Biochemist: The target is the Activator of Hsp90 ATPase homologue 1/2-like C-terminal domain-containing protein: MSDPTLTDHSTTAEIHVARPPQVVWAELMHPSARWMLGMNVETDFMPGSPVTFEGHYMGREFADWGTVVAVERPRLLHFTHFSPTMGLPDVPENYHDIAITLEPDDSGTRVRVVERNIETADRAERAHALWTKALATLAGHD

The starting antibody Fv, numbered sequentially along each chain, is: VH: QVQLVQSGAEVKKPGASVKVSCKASGYSIIFDFIHWVRQAPGQGLEWMGYIILPRAITKYNEKFRGKATMTSDTSASTAYMELSSLRSDDTAVYYCARQEQGETAMDYWGQGTTVTVSS VL: DIVMTQSPSTLSASVGDRVTITCKASQDISDLLAWYQQKPGKAPKLLISDASTLQSGVPSRFSGSGSGTEFTLTISSLQPDDFATYFCQQSYDYPRTFGQGTKLEIK

Folding the sequences together gives this model.
Amino acid sequence: MSDPTLTDHSTTAEIHVARPPQVVWAELMHPSARWMLGMNVETDFMPGSPVTFEGHYMGREFADWGTVVAVERPRLLHFTHFSPTMGLPDVPENYHDIAITLEPDDSGTRVRVVERNIETADRAERAHALWTKALATLAGHD
Amino acid sequence: QVQLVQSGAEVKKPGASVKVSCKASGYSIIFDFIHWVRQAPGQGLEWMGYIILPRAITKYNEKFRGKATMTSDTSASTAYMELSSLRSDDTAVYYCARQEQGETAMDYWGQGTTVTVSS
Amino acid sequence: DIVMTQSPSTLSASVGDRVTITCKASQDISDLLAWYQQKPGKAPKLLISDASTLQSGVPSRFSGSGSGTEFTLTISSLQPDDFATYFCQQSYDYPRTFGQGTKLEIK
């Protein structure tokens, strides 16, 4: 087990979805995608374009944002994420990196989310739990 | 002192446009929601929309989409609202108001800008 | 749109009275309700957020209660400074909506 005081923190969550990658991709890209725990995700999905995340969480209103880094249909969506509630300056080194990959297998798609540049181990653990819930929704398990 | 300072009163003819400004004084509001709320003479309060300055992230009350355009100048800590194709029923006081990220209510309000549209 | 209905529309009272203003939402809004005070020619001032949380600098004679669809603002002993119009506002959904206001006047 690595020492969390030596590196930037990250988390990985994954799930198997019994649907082919093209179908899962369409669900991720839907303008009203609900799998992000009810948050509204707005973007044109073009590299370099903005992405925004708006919604309510635990009765409090949040608006987060980032930039689309790469889109390789139907296998990779990569974007950055900044939350103003973290109290950090809006500069590139304070953005998290999020990569979502879709890998086909014999029975569907393995969906993996990697989030990097997380400030603390506690925040990485919470991010893991949130991504695990989001992936379960995407898969139709909840 | 923390204040939202709005531009001065405007008198306009129907068909004109007007641009109202809302500037933070005494602190930076670059991450907060800046709401716009109108109050017609003798009437209640009506929410028009919000903007978040650094990325000009906006949400409009659909009633005012096309009428109101919200913009920002982050370096000046200033939000703007432009009203187009003015009509006499656009006569109102227009307020800006701050809501912090993670909060639920508008805790600081500008002094209001009176826009009068007379034919 | 969530409709916020206040009662009464006008309330006459004397200094020292206890008054209650009611706000009803057209649907369950949890505790996501704010109360504002507005004096003539002035901007609204936030009194209470989240149904019952008193804002800093607001006198303790103001209190709020309720959840779901029914909410109250209470002023325990009116002072001259309290004669104003009061608005509730829901923060549950967009568009944000206000009650029509309650004008509190000197009897």

Structural biologist: All the structures and effects here come from computation, not from experiment.

Biochemist: Is binding enhanced by heavy Lys59Arg?

Structural biologist: No, it is predicted to be diminished. This CDR-H2 lysine forms a salt bridge with target Glu54, and with arginine the antibody cannot be placed reliably. The charge is conserved, so the bulkier tip may be the trouble. The starting design remains our baseline.

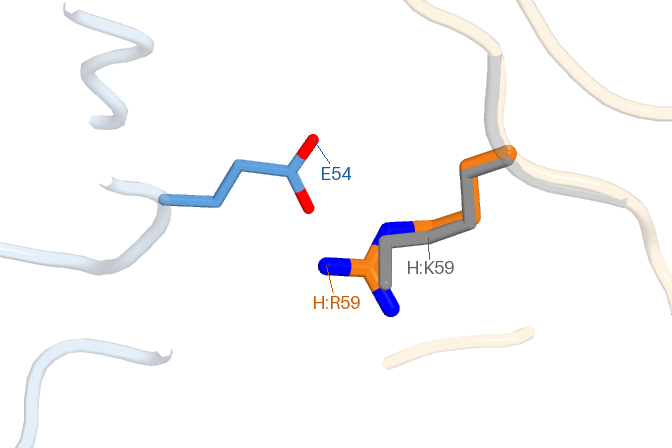
Heavy Lys59Arg is overlaid on the earlier pose near target Glu54, with the old side chain gray, the new one orange and the target blue. In every panel, a dashed line is a polar contact in that particular model; some don't hold up in repeat predictions, and the text doesn't count them.

Biochemist: Is binding diminished with heavy Ile52Leu?

Structural biologist: Yes, in the prediction, so isoleucine stays. It rests against target Trp65 from CDR-H2, whereas the leucine candidate has no trustworthy binding arrangement. Both residues are hydrophobic, which suggests that the position of the branch matters beside that ring.

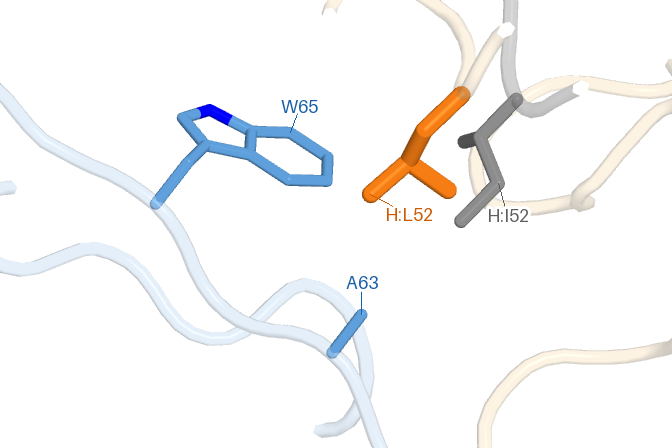
Heavy Ile52Leu is shown with target Ala63 and Trp65.

Biochemist: Any binding penalty from light Ser91Ala together with light Tyr92Lys?

Structural biologist: None; it's a predicted bonus, and both enter the baseline. These CDR-L3 residues initially just graze target His56. Afterwards, the backbone of light Ala91 hydrogen-bonds to it, while light Lys92 still only brushes it. This candidate alone cannot tell us which change helps.

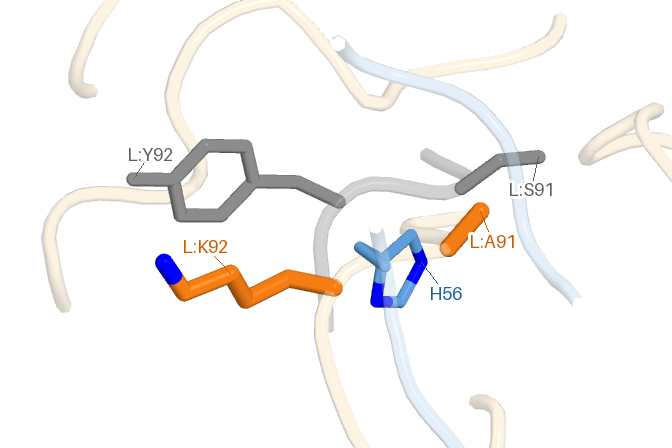
Light Ser91Ala and Tyr92Lys are shown with target His56.

Biochemist: Suppose I claim that heavy Arg55Asn binds better than the baseline. Do you agree?

Structural biologist: I disagree; its computed binding is far worse, so arginine stays. From CDR-H2, it lies against target Trp65, forms a salt bridge with target Asp90 and hydrogen-bonds to target Tyr95. Asparagine yields no dependable complex, plausibly because it has neither the reach nor the charge.

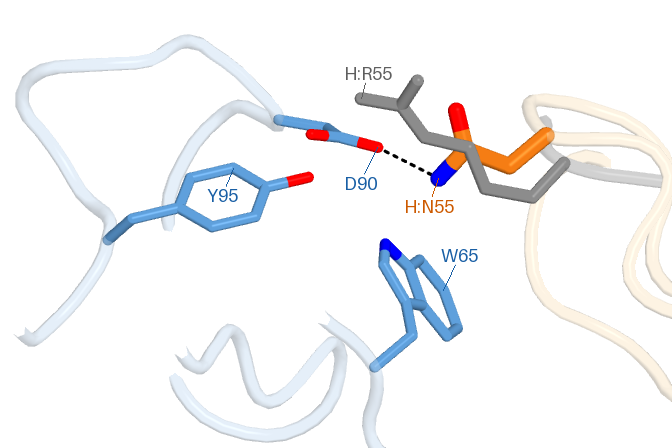
Heavy Arg55Asn is shown with target Trp65, Asp90 and Tyr95.

Biochemist: Does the antibody bind better with heavy Pro54Ala?

Structural biologist: Yes, better as modelled, and alanine joins the baseline. Either residue at this CDR-H2 position sits against target Trp65, so the contacts don't explain the gain. Removing proline's backbone constraint may let the loop settle more comfortably.

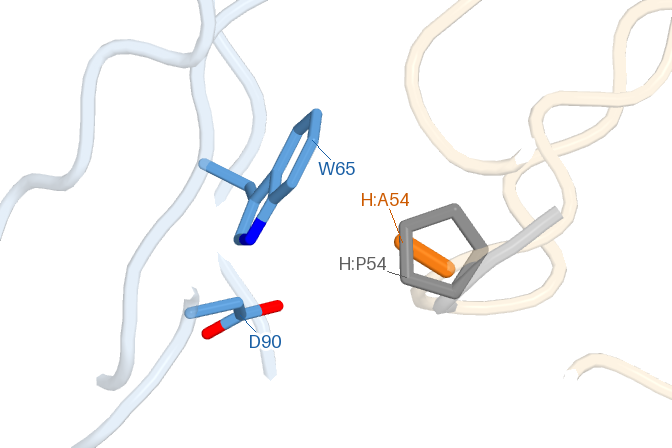
Heavy Pro54Ala is shown with target Trp65 and Asp90.

Biochemist: Is binding enhanced by combining heavy Gln101Val and heavy Glu103Ala?

Structural biologist: No, it is predicted to be greatly diminished, and neither CDR-H3 change is kept. Heavy Gln101 hydrogen-bonds to the backbone of target Ala63 and leans on target Pro84 and Thr85. Heavy Glu103, originally paired with target Arg60, only skims target Glu61 in this baseline. Losing the glutamine's contacts seems a likely cost, but the candidate's placement is uncertain and the changes can't be separated.

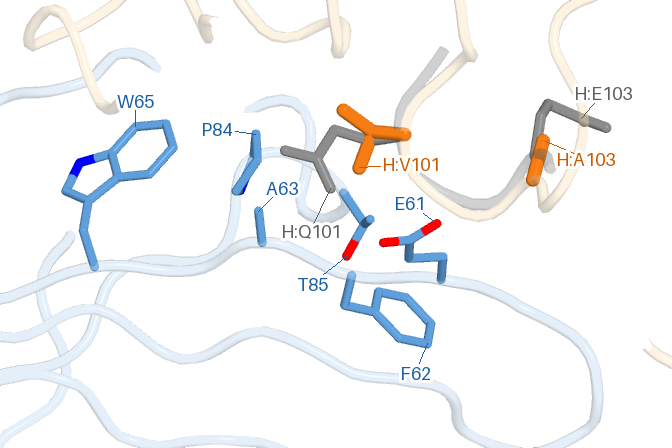
Heavy Gln101Val and Glu103Ala are shown with target Glu61, Phe62, Ala63, Trp65, Pro84 and Thr85.

Biochemist: Is binding diminished by light Ala91Ser, which puts the serine back?

Structural biologist: No, predicted binding is about the same, and the baseline keeps alanine. The hydrogen bond to target His56 survives, as it can when it comes from the backbone. That points to light Tyr92Lys as the likelier source of the earlier gain, though its faint contact doesn't show why.

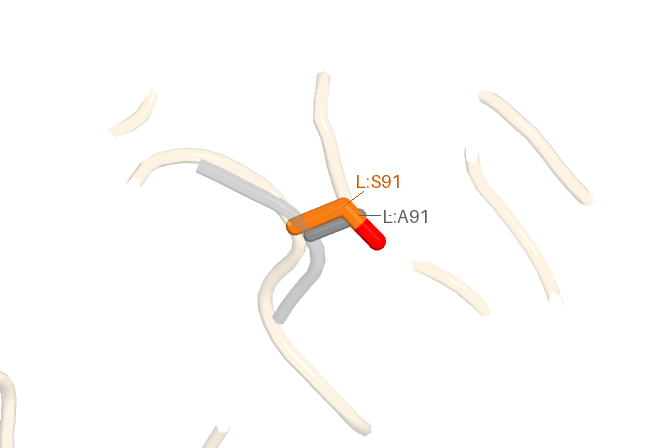
Light Ala91Ser is shown with no target residue near enough to be drawn.

Biochemist: Is there any penalty for heavy Thr104Asn?

Structural biologist: None; binding is expected to improve, and this becomes the baseline. The CDR-H3 threonine makes only glancing contact with target Gly59, Arg60 and Glu61. Asparagine hydrogen-bonds to target His56 and to the backbone of target Gly59 and Glu61. Its amide reaches farther than threonine's hydroxyl and offers separate donor and acceptor groups, which probably suits this polar patch.

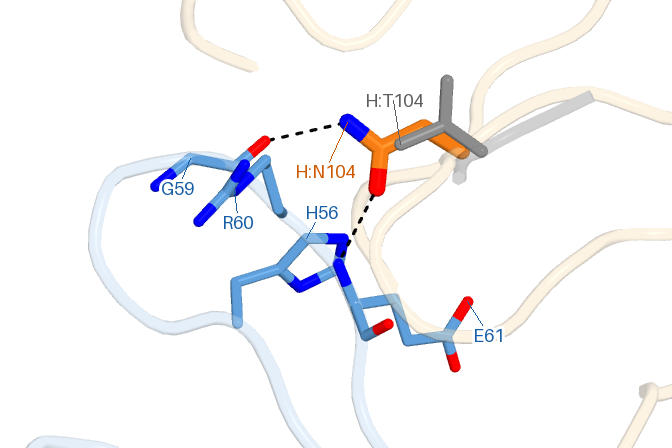
Heavy Thr104Asn is shown with target His56, Gly59, Arg60 and Glu61.

Biochemist: Agree or disagree: heavy Phe33Asn makes a better binder than the baseline.

Structural biologist: Disagree; it is predicted to bind worse, so we keep phenylalanine. That CDR-H1 ring covers target Glu61, Phe62 and Ala63 along a strand. Asparagine makes no lasting contact, and heavy Gln101 also loses its packing against target Thr85. A small polar residue apparently cannot replace the ring's broad surface.

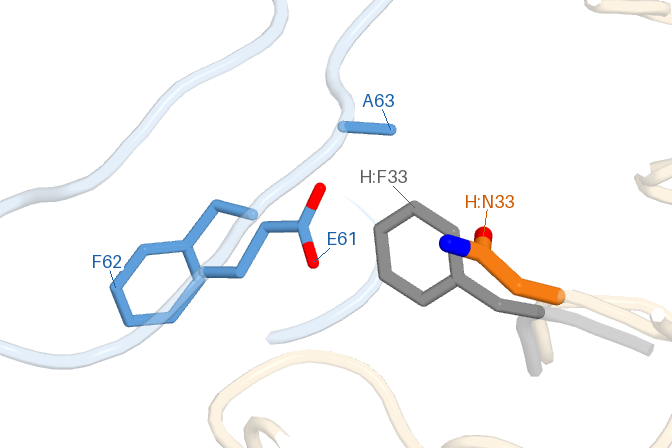
Heavy Phe33Asn is shown with target Glu61, Phe62 and Ala63.

Biochemist: Does it bind better with heavy Gln101Leu?

Structural biologist: No, worse by the prediction, and glutamine stays. Leucine still meets target Pro84 and Thr85, and packs against target Phe62 in place of Ala63. Its side chain cannot hydrogen-bond to the target Ala63 backbone, however, and hydrophobic contact seems not to repay that loss.

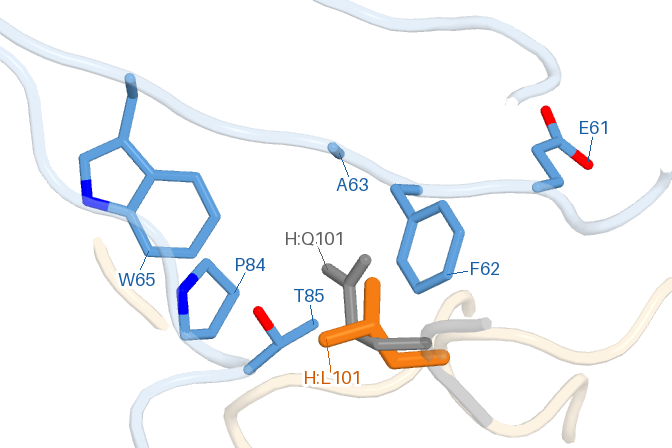
Heavy Gln101Leu is shown with target Glu61, Phe62, Ala63, Trp65, Pro84 and Thr85.

Biochemist: Does light Leu32Gln enhance binding?

Structural biologist: No, computed binding is essentially unaltered, so leucine remains in CDR-L1. Both residues rest against target His56, and glutamine adds a hydrogen bond to the backbone of target Gly59. That bond may only offset the cost of taking the amide out of water.

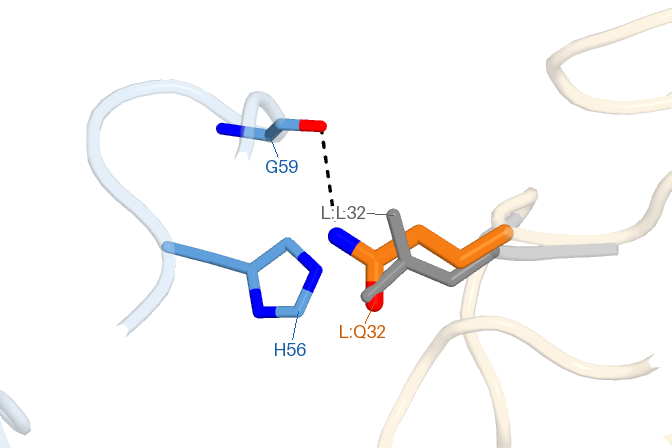
Light Leu32Gln is shown with target His56 and Gly59.

Biochemist: Does heavy Lys59Gln diminish binding?

Structural biologist: No, it is predicted to be about equal, and lysine is retained. In this baseline the lysine's salt bridge is with target Glu42 rather than Glu54. Glutamine gives that up and just brushes target Glu54. The bridge therefore looks dispensable, which fits the idea that arginine's difficulty here is its bulk or shape.

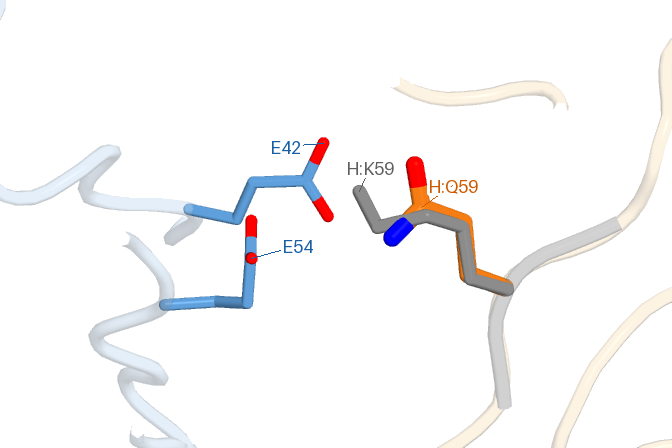
Heavy Lys59Gln is shown with target Glu42 and Glu54.

Biochemist: Any binding penalty from heavy Arg55Tyr?

Structural biologist: Yes, a predicted penalty, so the baseline stands. Tyrosine lies against target Trp65 and Asp90 and hydrogen-bonds to the latter. But the salt bridge and the bond to target Tyr95 disappear, and heavy Phe31 no longer packs against target Phe82. Taken with the asparagine candidate, this suggests that a large side chain preserves some of arginine's role, while the rest needs its charged tip.

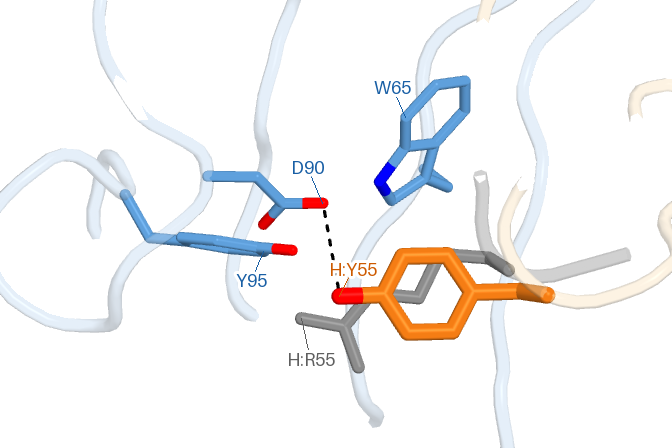
Heavy Arg55Tyr is shown with target Trp65, Asp90 and Tyr95.

Biochemist: Would you agree that heavy Ala54Ser with heavy Gln101Leu binds better than the baseline?

Structural biologist: I wouldn't; modelled binding is worse, and neither is adopted. Serine keeps alanine's contact with target Trp65 and adds a hydrogen bond to target Asp90. Leucine again gains target Phe62 and loses the bond to the target Ala63 backbone. Since leucine is unfavorable alone, it may account for this result, leaving serine's own effect unknown.

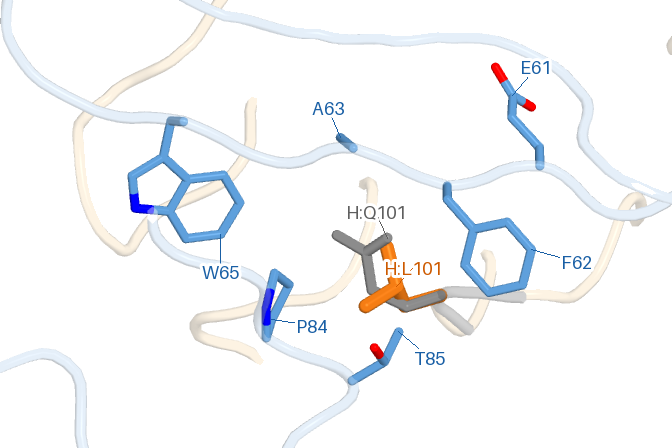
Heavy Gln101Leu is shown beside target Glu61, Phe62, Ala63, Trp65, Pro84 and Thr85.

Biochemist: Which candidate ranks highest overall?

Structural biologist: The one carrying heavy Pro54Ala and Thr104Asn with light Ser91Ala and Tyr92Lys. It is predicted to bind far better than the starting design, and its interface is modelled with confidence.

Its sequence is: VH: QVQLVQSGAEVKKPGASVKVSCKASGYSIIFDFIHWVRQAPGQGLEWMGYIILARAITKYNEKFRGKATMTSDTSASTAYMELSSLRSDDTAVYYCARQEQGENAMDYWGQGTTVTVSS VL: DIVMTQSPSTLSASVGDRVTITCKASQDISDLLAWYQQKPGKAPKLLISDASTLQSGVPSRFSGSGSGTEFTLTISSLQPDDFATYFCQQAKDYPRTFGQGTKLEIK

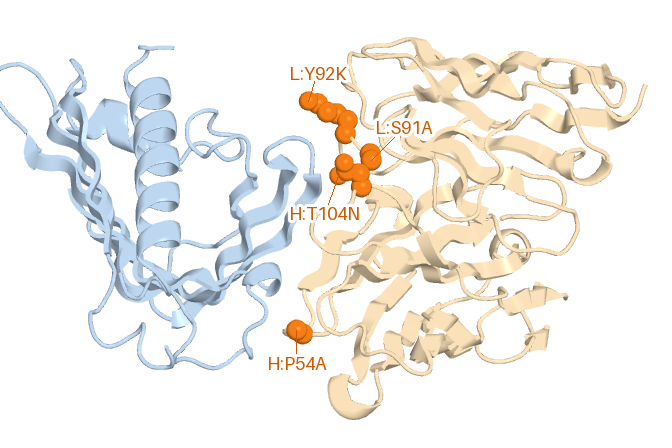
The whole final complex is shown with the target pale blue, the binder pale orange and the side chains that differ from the start as orange spheres.

Biochemist: So what does this target want from a binder?

Structural biologist: The predictions favor close packing around target Trp65, supplied by heavy Phe31, Ile52, Ala54, Arg55 and Ile57. They prefer isoleucine to leucine at heavy 52, alanine to proline at heavy 54, and arginine at heavy 55, where it reaches target Asp90 and Tyr95.

Along target Gly59 to Ala63, they favor an aromatic ring at heavy 33 and amides that bond to the target backbone: glutamine at heavy 101 and asparagine at heavy 104. Target Glu61 also has polar partners in heavy Gln99, the heavy Gly102 backbone, and light Tyr94 and Arg96. Their importance, like that of heavy Phe31 and Ile57, is inferred from contacts alone. Lysine seems preferable to tyrosine at light 92, while light 91 tolerates alanine or serine, and light 32 and heavy 59 accept glutamine.

The predictions argue against arginine at heavy 59, a small polar residue at heavy 33, asparagine or tyrosine at heavy 55, and trading the amide at heavy 101 for a hydrophobic side chain. They also caution that a conservative change can be costly, and that an added hydrogen bond need not bring a gain.